Reading a nanobody interface, edit by edit

The target is putative ferrous iron transport protein A from Bdellovibrio.

Target sequence: MNLHDMTIKSGQSVEITGFAGEDVLRERLHEMGLRVGSIITILGKAPFGGPLLIRFNTSFLALRKEEASCALVMLK

Starting nanobody, numbered sequentially rather than by an antibody scheme: QLQLVESGGGLVQAGGSLRLSCTASGSNELMGWFRQGPGKEREFVAYIDWSSGSTYYADSVKGRFTISRDNAKNTLYLQMNSLKSEDTAVYYCAAVPSFDDNTFVWGKGTRVTVSS

Computed backbone of the complex, before any changes:
């Protein structure tokens, strides 16, 4: 399941299990510090494809649909 | 570089209302409100996608707070109703100037104190 398509409620944590999709988008996620094994907290997403807000470590990140689709995740 | 100026904080009785404003110095993709209560970590309150106008709220404020914008004035608002003591915090305006960088620029904050 990728980070964009999941139906996780706000406040839930997920673990990154892999990356997929275009090389440039995967590199952007890696530049944000995201790796296999990273734990992130879902803060929310506006309906109709709005940016996904997450917490990672001490930072807040806003991911577009195409970026979130590249992160493979499982519920923690 | 994008600058954010908040206003509207103050002291209010529980059950009362307060309206926060934030003016941005330039264009952005997304704006929102975060808050940090005494002894707590900064937490998400609400955001608005600047192009579409779509909104999202943290569960703790849904139904009580309304985020809105005025595109012509480049200004973000937060209408806070039915305030509770747990809403006491410094409220920060935040924005993503462009999606070349997925991180937020922050305002200096405006303090809201809700007394019982």
């Amino acid at each position: 399941m990728n980070l964009h398509d999941m139906t996780i409620k706000s406040g839930q944590s997920v673990e990154i299990t892999g990356f997929a999709g275009e090389d440039v988008l995967r590199e952007r996620l890696h530049e944000m510090g995201l790796r296999v094994g990273s734990i992130i907290t879902i803060l929310g997403k506006a309906p109709f494809g709005g940016p996904l807000l997450i917490r990672f470590n001490t930072s807040f990140l806003a991911l577009r649909k195409e970026e979130a689709s590249c992160a493979l995740v499982m519920l923690k | 570089q994008l600058q954010l100026v908040e206003s509207g904080g103050g002291l209010v009785q529980a059950g009362g209302s307060l309206r926060l404003s934030c003016t941005a110095s330039g264009s952005n993709e997304l704006m929102g409100w975060f808050r940090q209560g005494p002894g707590k970590e900064r937490e998400f309150v609400a955001y608005i996608d600047w192009s579409s106008g779509s909104t999202y709220y943290a569960d703790s404020v849904k139904g009580r707070f309304t985020i809105s914008r005025d595109n012509a004035k480049n200004t973000l608002y937060l209408q806070m109703n039915s305030l509770k003591s747990e809403d006491t915090a410094v409220y920060y305006c935040a924005a993503v100037p462009s999606f070349d960088d997925n991180t937020f620029v922050w305002g200096k904050g405006t303090r809201v104190t809700v007394s019982s």

All structures and binding effects here come from computation, not experiment.

Might the Y47T/N102V variant bind more poorly than the starting design, our first parent? Yes, poorer binding is expected. Binder Tyr47 lies against target Lys45, Ala46, Pro51 and Leu53 and hydrogen-bonds to the loop backbone; threonine reaches only Leu53. Binder Val102 keeps a backbone bond with target Ala62 but loses asparagine's bonds to Arg28 and Glu67. Either edit could be responsible.

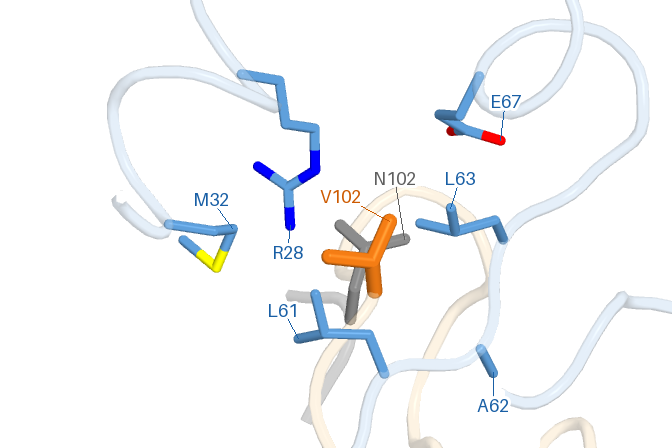
N102V, with the old side chain gray, the new one orange, and target residues including Arg28, Ala62 and Glu67 blue. In every panel, a dashed line is a polar contact in that particular model; some don't hold up in repeat predictions, and the text doesn't count them.

Is D101E a better binder, a worse one, or equivalent? Equivalent, by prediction, so the parent stays. Binder Asp101 has no lasting contact, while Glu101 makes a backbone hydrogen bond to target Arg64. Neighboring residues also gain bonds, perhaps offset by lost packing on target Pro51 and Ala62.

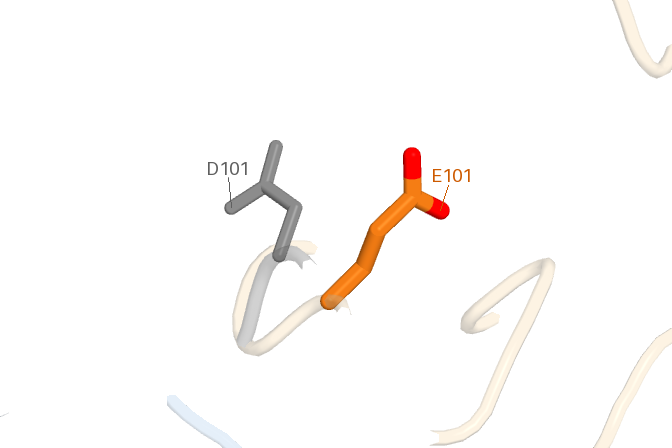
D101E, with no target residue near enough to draw.

Should S54F/F99L go into affinity maturation? No; it is predicted to undermine binding. Binder Phe54 rests on target Ala46 and Pro47, which serine only grazes. Binder Leu99 still meets target Arg64 but gives up Arg28, Pro51 and Ala62. The two effects cannot be separated.

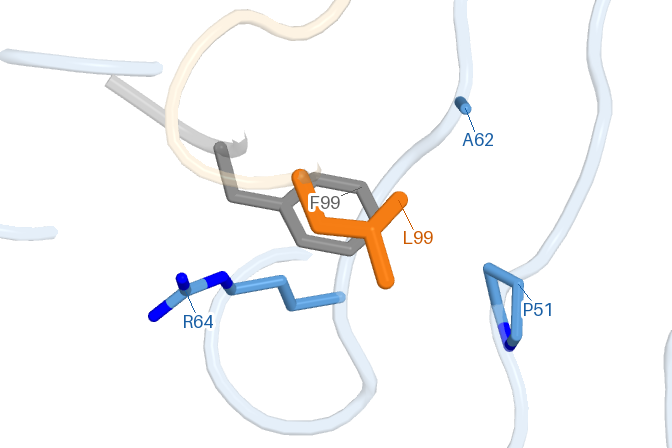
F99L beside target Pro51, Ala62 and Arg64.

Does Y56Q/F99W/N102F improve binding, or is it a liability? Neither; it is modelled as neutral and is not kept. Binder Gln56 trades packing on target Ala46 for a bond to the Lys45 backbone, and binder Trp99 preserves phenylalanine's contacts. Binder Phe102 loses asparagine's side-chain bonds but spreads across target Leu29, Met32, Leu61 and Leu63, so hydrophobic contact may compensate.

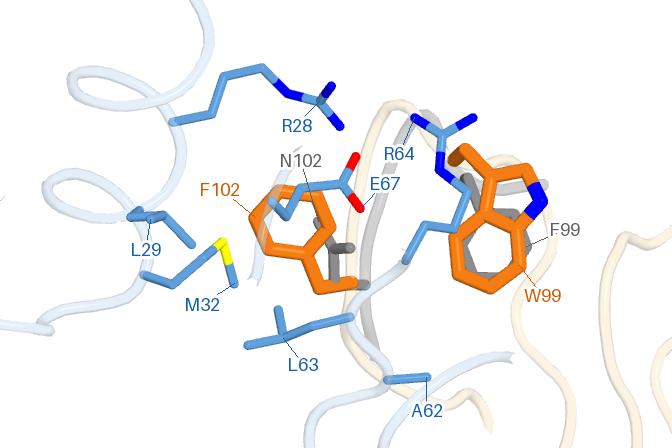
N102F and F99W among target Arg28, Met32, Ala62 and Arg64.

What happens to binding if we introduce Y47D? Predicted binding falls sharply, and no reliable bound arrangement emerges. This lone edit shows the importance of binder Tyr47. Aspartate is probably too short to reach the target backbone at Ala46 and Pro51, and its charge would be costly to bury beside Leu53.

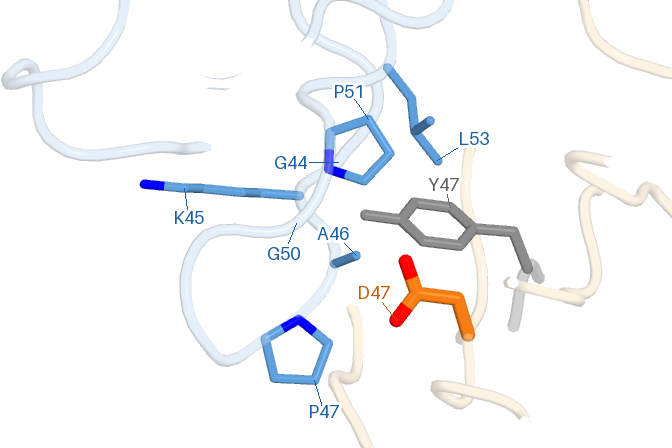
Y47D near target Lys45, Ala46, Pro51 and Leu53.

How does W50T/V96I/F104W compare with the parent? It is predicted to outperform it and becomes the new parent. Binder Trp104 stays against target Phe60 and bonds to its backbone, but leaves Leu53 and Ala62. Before and after, binder position 50 has no stable contact and 96 only brushes target Ala62. Binder Asp100 gains a salt bridge to target Arg64. No single edit can take the credit.

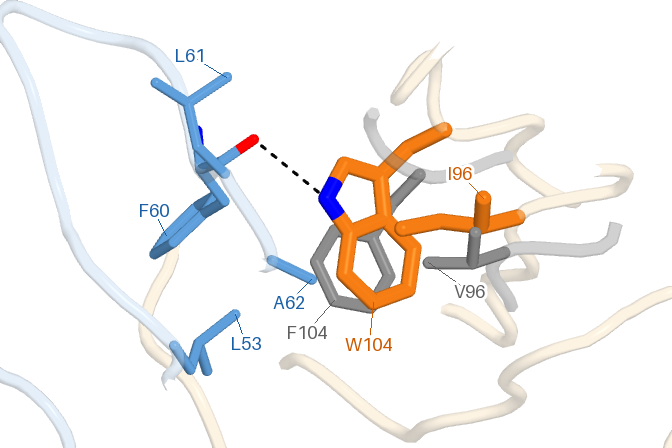
F104W and V96I beside target Leu53, Phe60 and Ala62.

Might Y47Q/F99E/W104I weaken binding? Yes, much poorer binding is expected, with no dependable placement on the target. Three binder rings disappear together: Tyr47 from the target's Lys45 to Pro51 loop, Phe99 from Pro51, Ala62 and Arg64, and Trp104 from Phe60. The result judges only the combination.

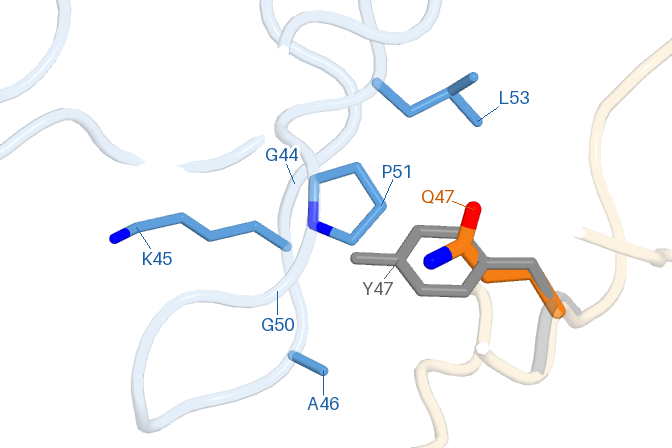
Y47Q overlaid on the parent's pose, near target Ala46, Pro51 and Leu53.

Is Y56E/N102L better, worse, or equivalent? Far worse in the model, which cannot settle on a complex. In the parent, binder Tyr56 covers target Gly44 to Ala46 and bonds to the Leu43 backbone, while binder Asn102 touches target Met32 and bonds to the Ala62 backbone. Losing either set could matter.

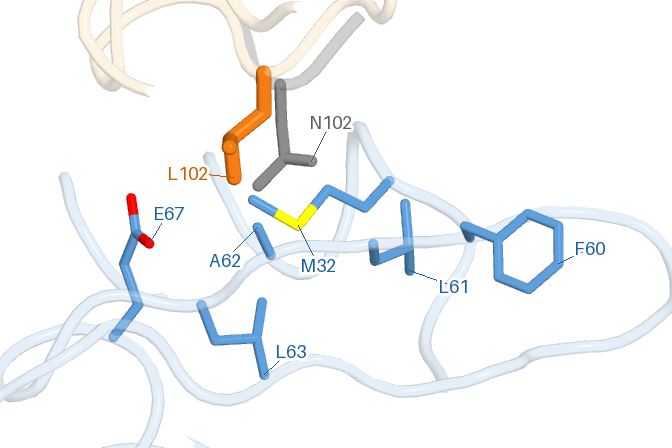
N102L overlaid on the parent's pose, near target Met32, Ala62 and Glu67.

Should Y47V/W104L be carried into affinity maturation? No; it severely undermines predicted binding and leaves the docking uncertain. Both replacements are hydrophobic, but neither side chain can bond to the target backbone or offer a broad ring, as binder Tyr47 and Trp104 do. Greasiness alone seems insufficient.

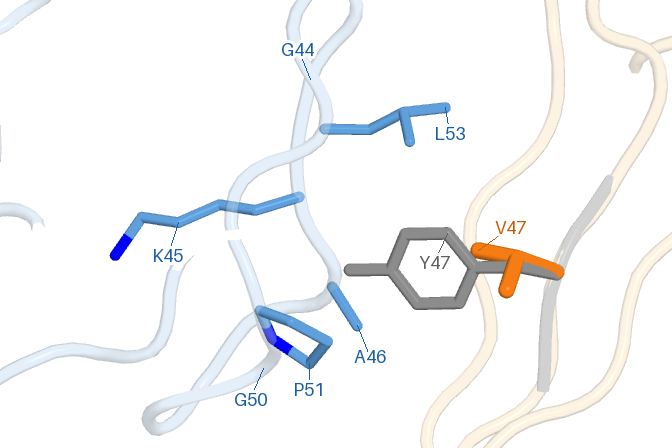
Y47V overlaid on the parent's pose, near target Lys45, Pro51 and Leu53.

Is Y47W/S54D/W104V an improvement or a liability? It is a large predicted liability, and the binder shifts. Its Trp47 touches target Ala46 and Leu53 without tyrosine's hydrogen bonds, its Asp54 finds no steady partner, and its Val104 meets target Leu53 and Ala62 instead of Phe60. A ring at 47 may not suffice, though the other edits cloud that reading.

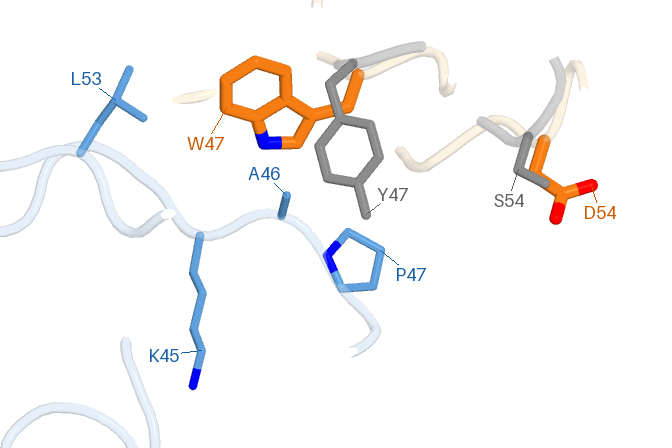
Y47W and S54D near target Ala46, Pro47 and Leu53, with the parent overlaid on the new pose.

What does introducing Y47G/I96L do to binding? Computed binding drops steeply. Binder Gly47 has no side chain and loses all of tyrosine's contacts, while Leu96, like isoleucine, only skims target Ala62. Binder Tyr56 picks up target Pro51 and Leu53, apparently without making up the difference. The missing Tyr47 is the likelier cause.

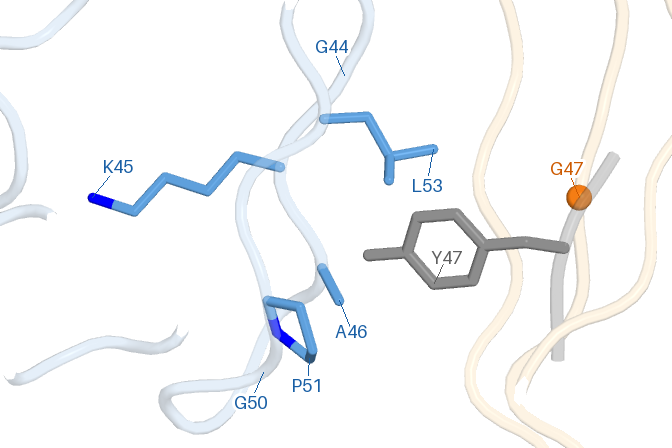
Y47G beside target Lys45, Ala46, Pro51 and Leu53.

How does D49V/W104F fare against the parent? It is expected to bind better, and both edits are carried forward. Restored binder Phe104 gives up tryptophan's hydrogen bond but spans target Leu53 and Phe60, and binder Asn102 regains its backbone pairing with target Ala62. Binder position 49 still only grazes target Pro51, although removing a charge beside that nonpolar ring may help.

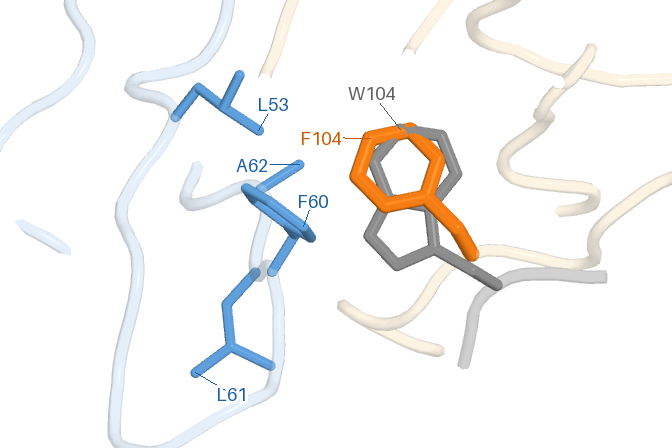
W104F beside target Leu53, Phe60 and Ala62.

Might F104Y bind the target more poorly? Yes, far poorer binding is expected, and no trustworthy complex is found. The only addition is a hydroxyl on the binder ring that lies against target Leu53 and Phe60. That hydrophobic spot probably lacks room or a bonding partner for it.

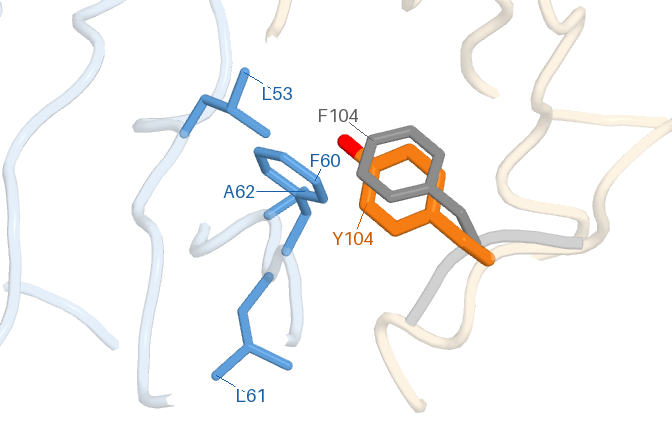
F104Y overlaid on the parent's pose, near target Leu53 and Phe60.

Does L30E/F99D give a better, worse, or equivalent binder? A much worse one, by prediction. Binder Glu30 keeps leucine's contact with target Pro51 and adds a salt bridge to Arg64. Binder Asp99 loses phenylalanine's contacts, and Tyr47 and Tyr56 lose some packing on the target loop. A new salt bridge does not guarantee a better design.

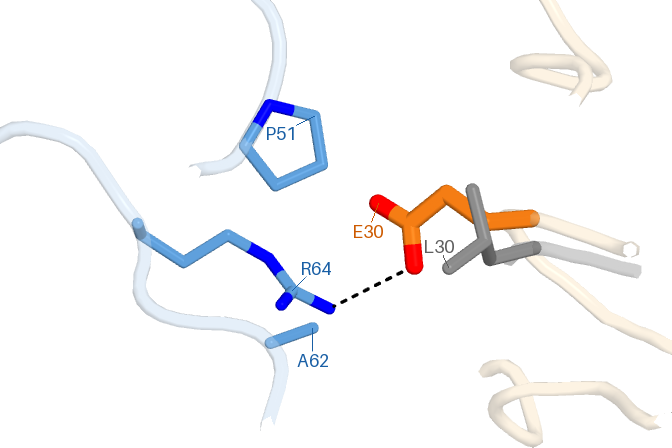
L30E beside target Pro51, Ala62 and Arg64.

Does L30E/F104M belong in affinity maturation? No; modelled binding suffers greatly, with no convincing placement. The binder gains a charge where Leu30 meets target Pro51, and a flexible chain replaces the flat ring against target Leu53 and Phe60. Either could be harmful.

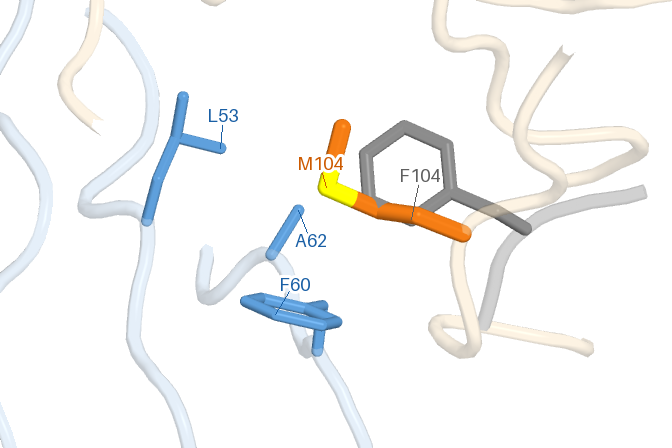
F104M near target Leu53, Phe60 and Ala62.

Does F99E help binding, or is it a liability? It improves predicted binding and is kept. Binder Glu99 gives up phenylalanine's packing on target Pro51 and Arg64 and its bond to Arg28, but binder Ser98, Glu99 and Asp101 all gain backbone hydrogen bonds to target Arg64. A more acidic loop may suit that arginine, though Glu99 itself forms no salt bridge. The earlier Y47Q/F99E/W104I result therefore probably reflects its other edits.

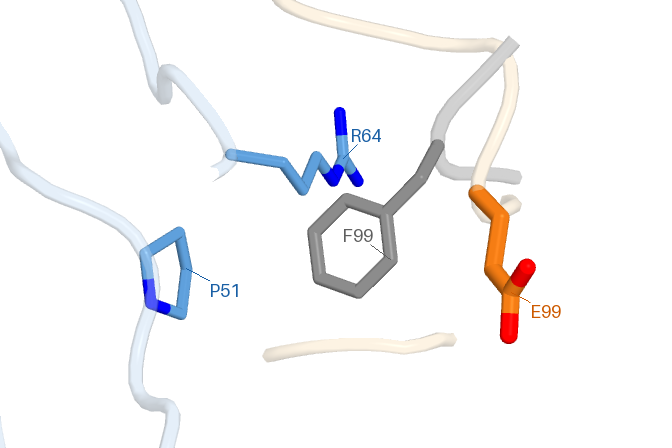
F99E beside target Pro51 and Arg64.

What happens to binding with S98T/F104G? It is predicted to decrease greatly. Binder positions 98 and 99 lose their bonds to target Arg64. Binder Gly104 pairs with the backbone of target Phe60 but has nothing to lay against that ring or Leu53. Both losses plausibly contribute.

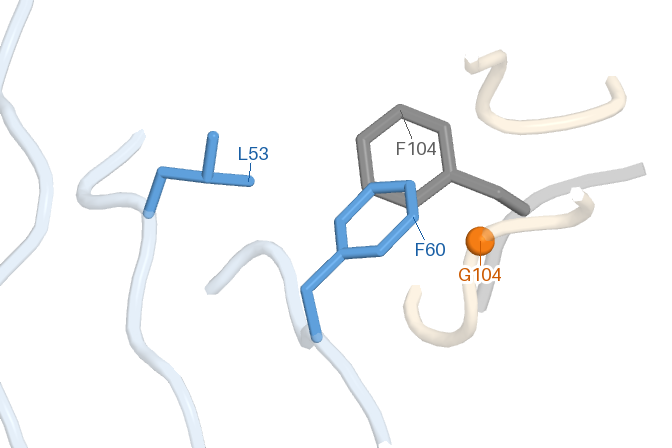
F104G beside target Leu53 and Phe60.

The best design overall carries D49V/W50T/V96I/F99E and is predicted to bind far better than the start, with a confidently modelled interface.

Its sequence: QLQLVESGGGLVQAGGSLRLSCTASGSNELMGWFRQGPGKEREFVAYIVTSSGSTYYADSVKGRFTISRDNAKNTLYLQMNSLKSEDTAVYYCAAIPSEDDNTFVWGKGTRVTVSS

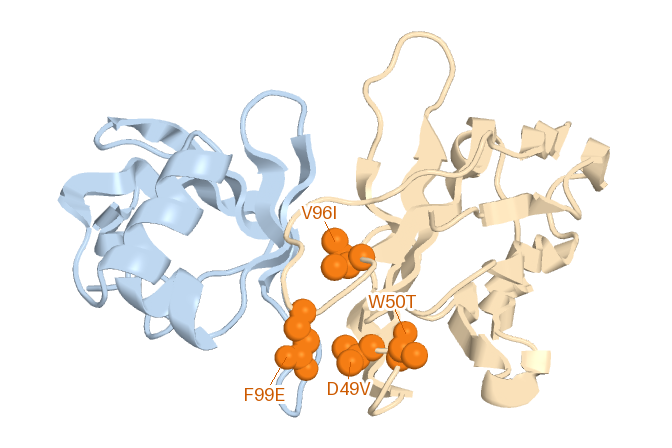
The whole final complex, with the target pale blue, the binder pale orange, and side chains that differ from the start as orange spheres.

Against this target, the predictions favor tyrosine at binder position 47, where it both covers the target's Lys45 to Pro51 loop and bonds to its backbone, with binder Tyr56 alongside. At 104 they favor phenylalanine against target Leu53 and Phe60, though tryptophan is tolerated. Binder Phe34, Phe44 and Trp106 share that hydrophobic patch, and binder Glu41 and Arg42 engage target Arg55, but these go untested.

Around target Arg64, the predictions favor an acidic binder loop with Glu99, offering backbone hydrogen bonds while binder Glu29 supplies a salt bridge. Binder Asn102 holds target Ala62 and Glu67, and phenylalanine may be tolerated there. The predictions argue against replacing Tyr47, against tyrosine at 104 and, on the evidence of combined edits only, against nonaromatic residues at 104 or glutamate at 30.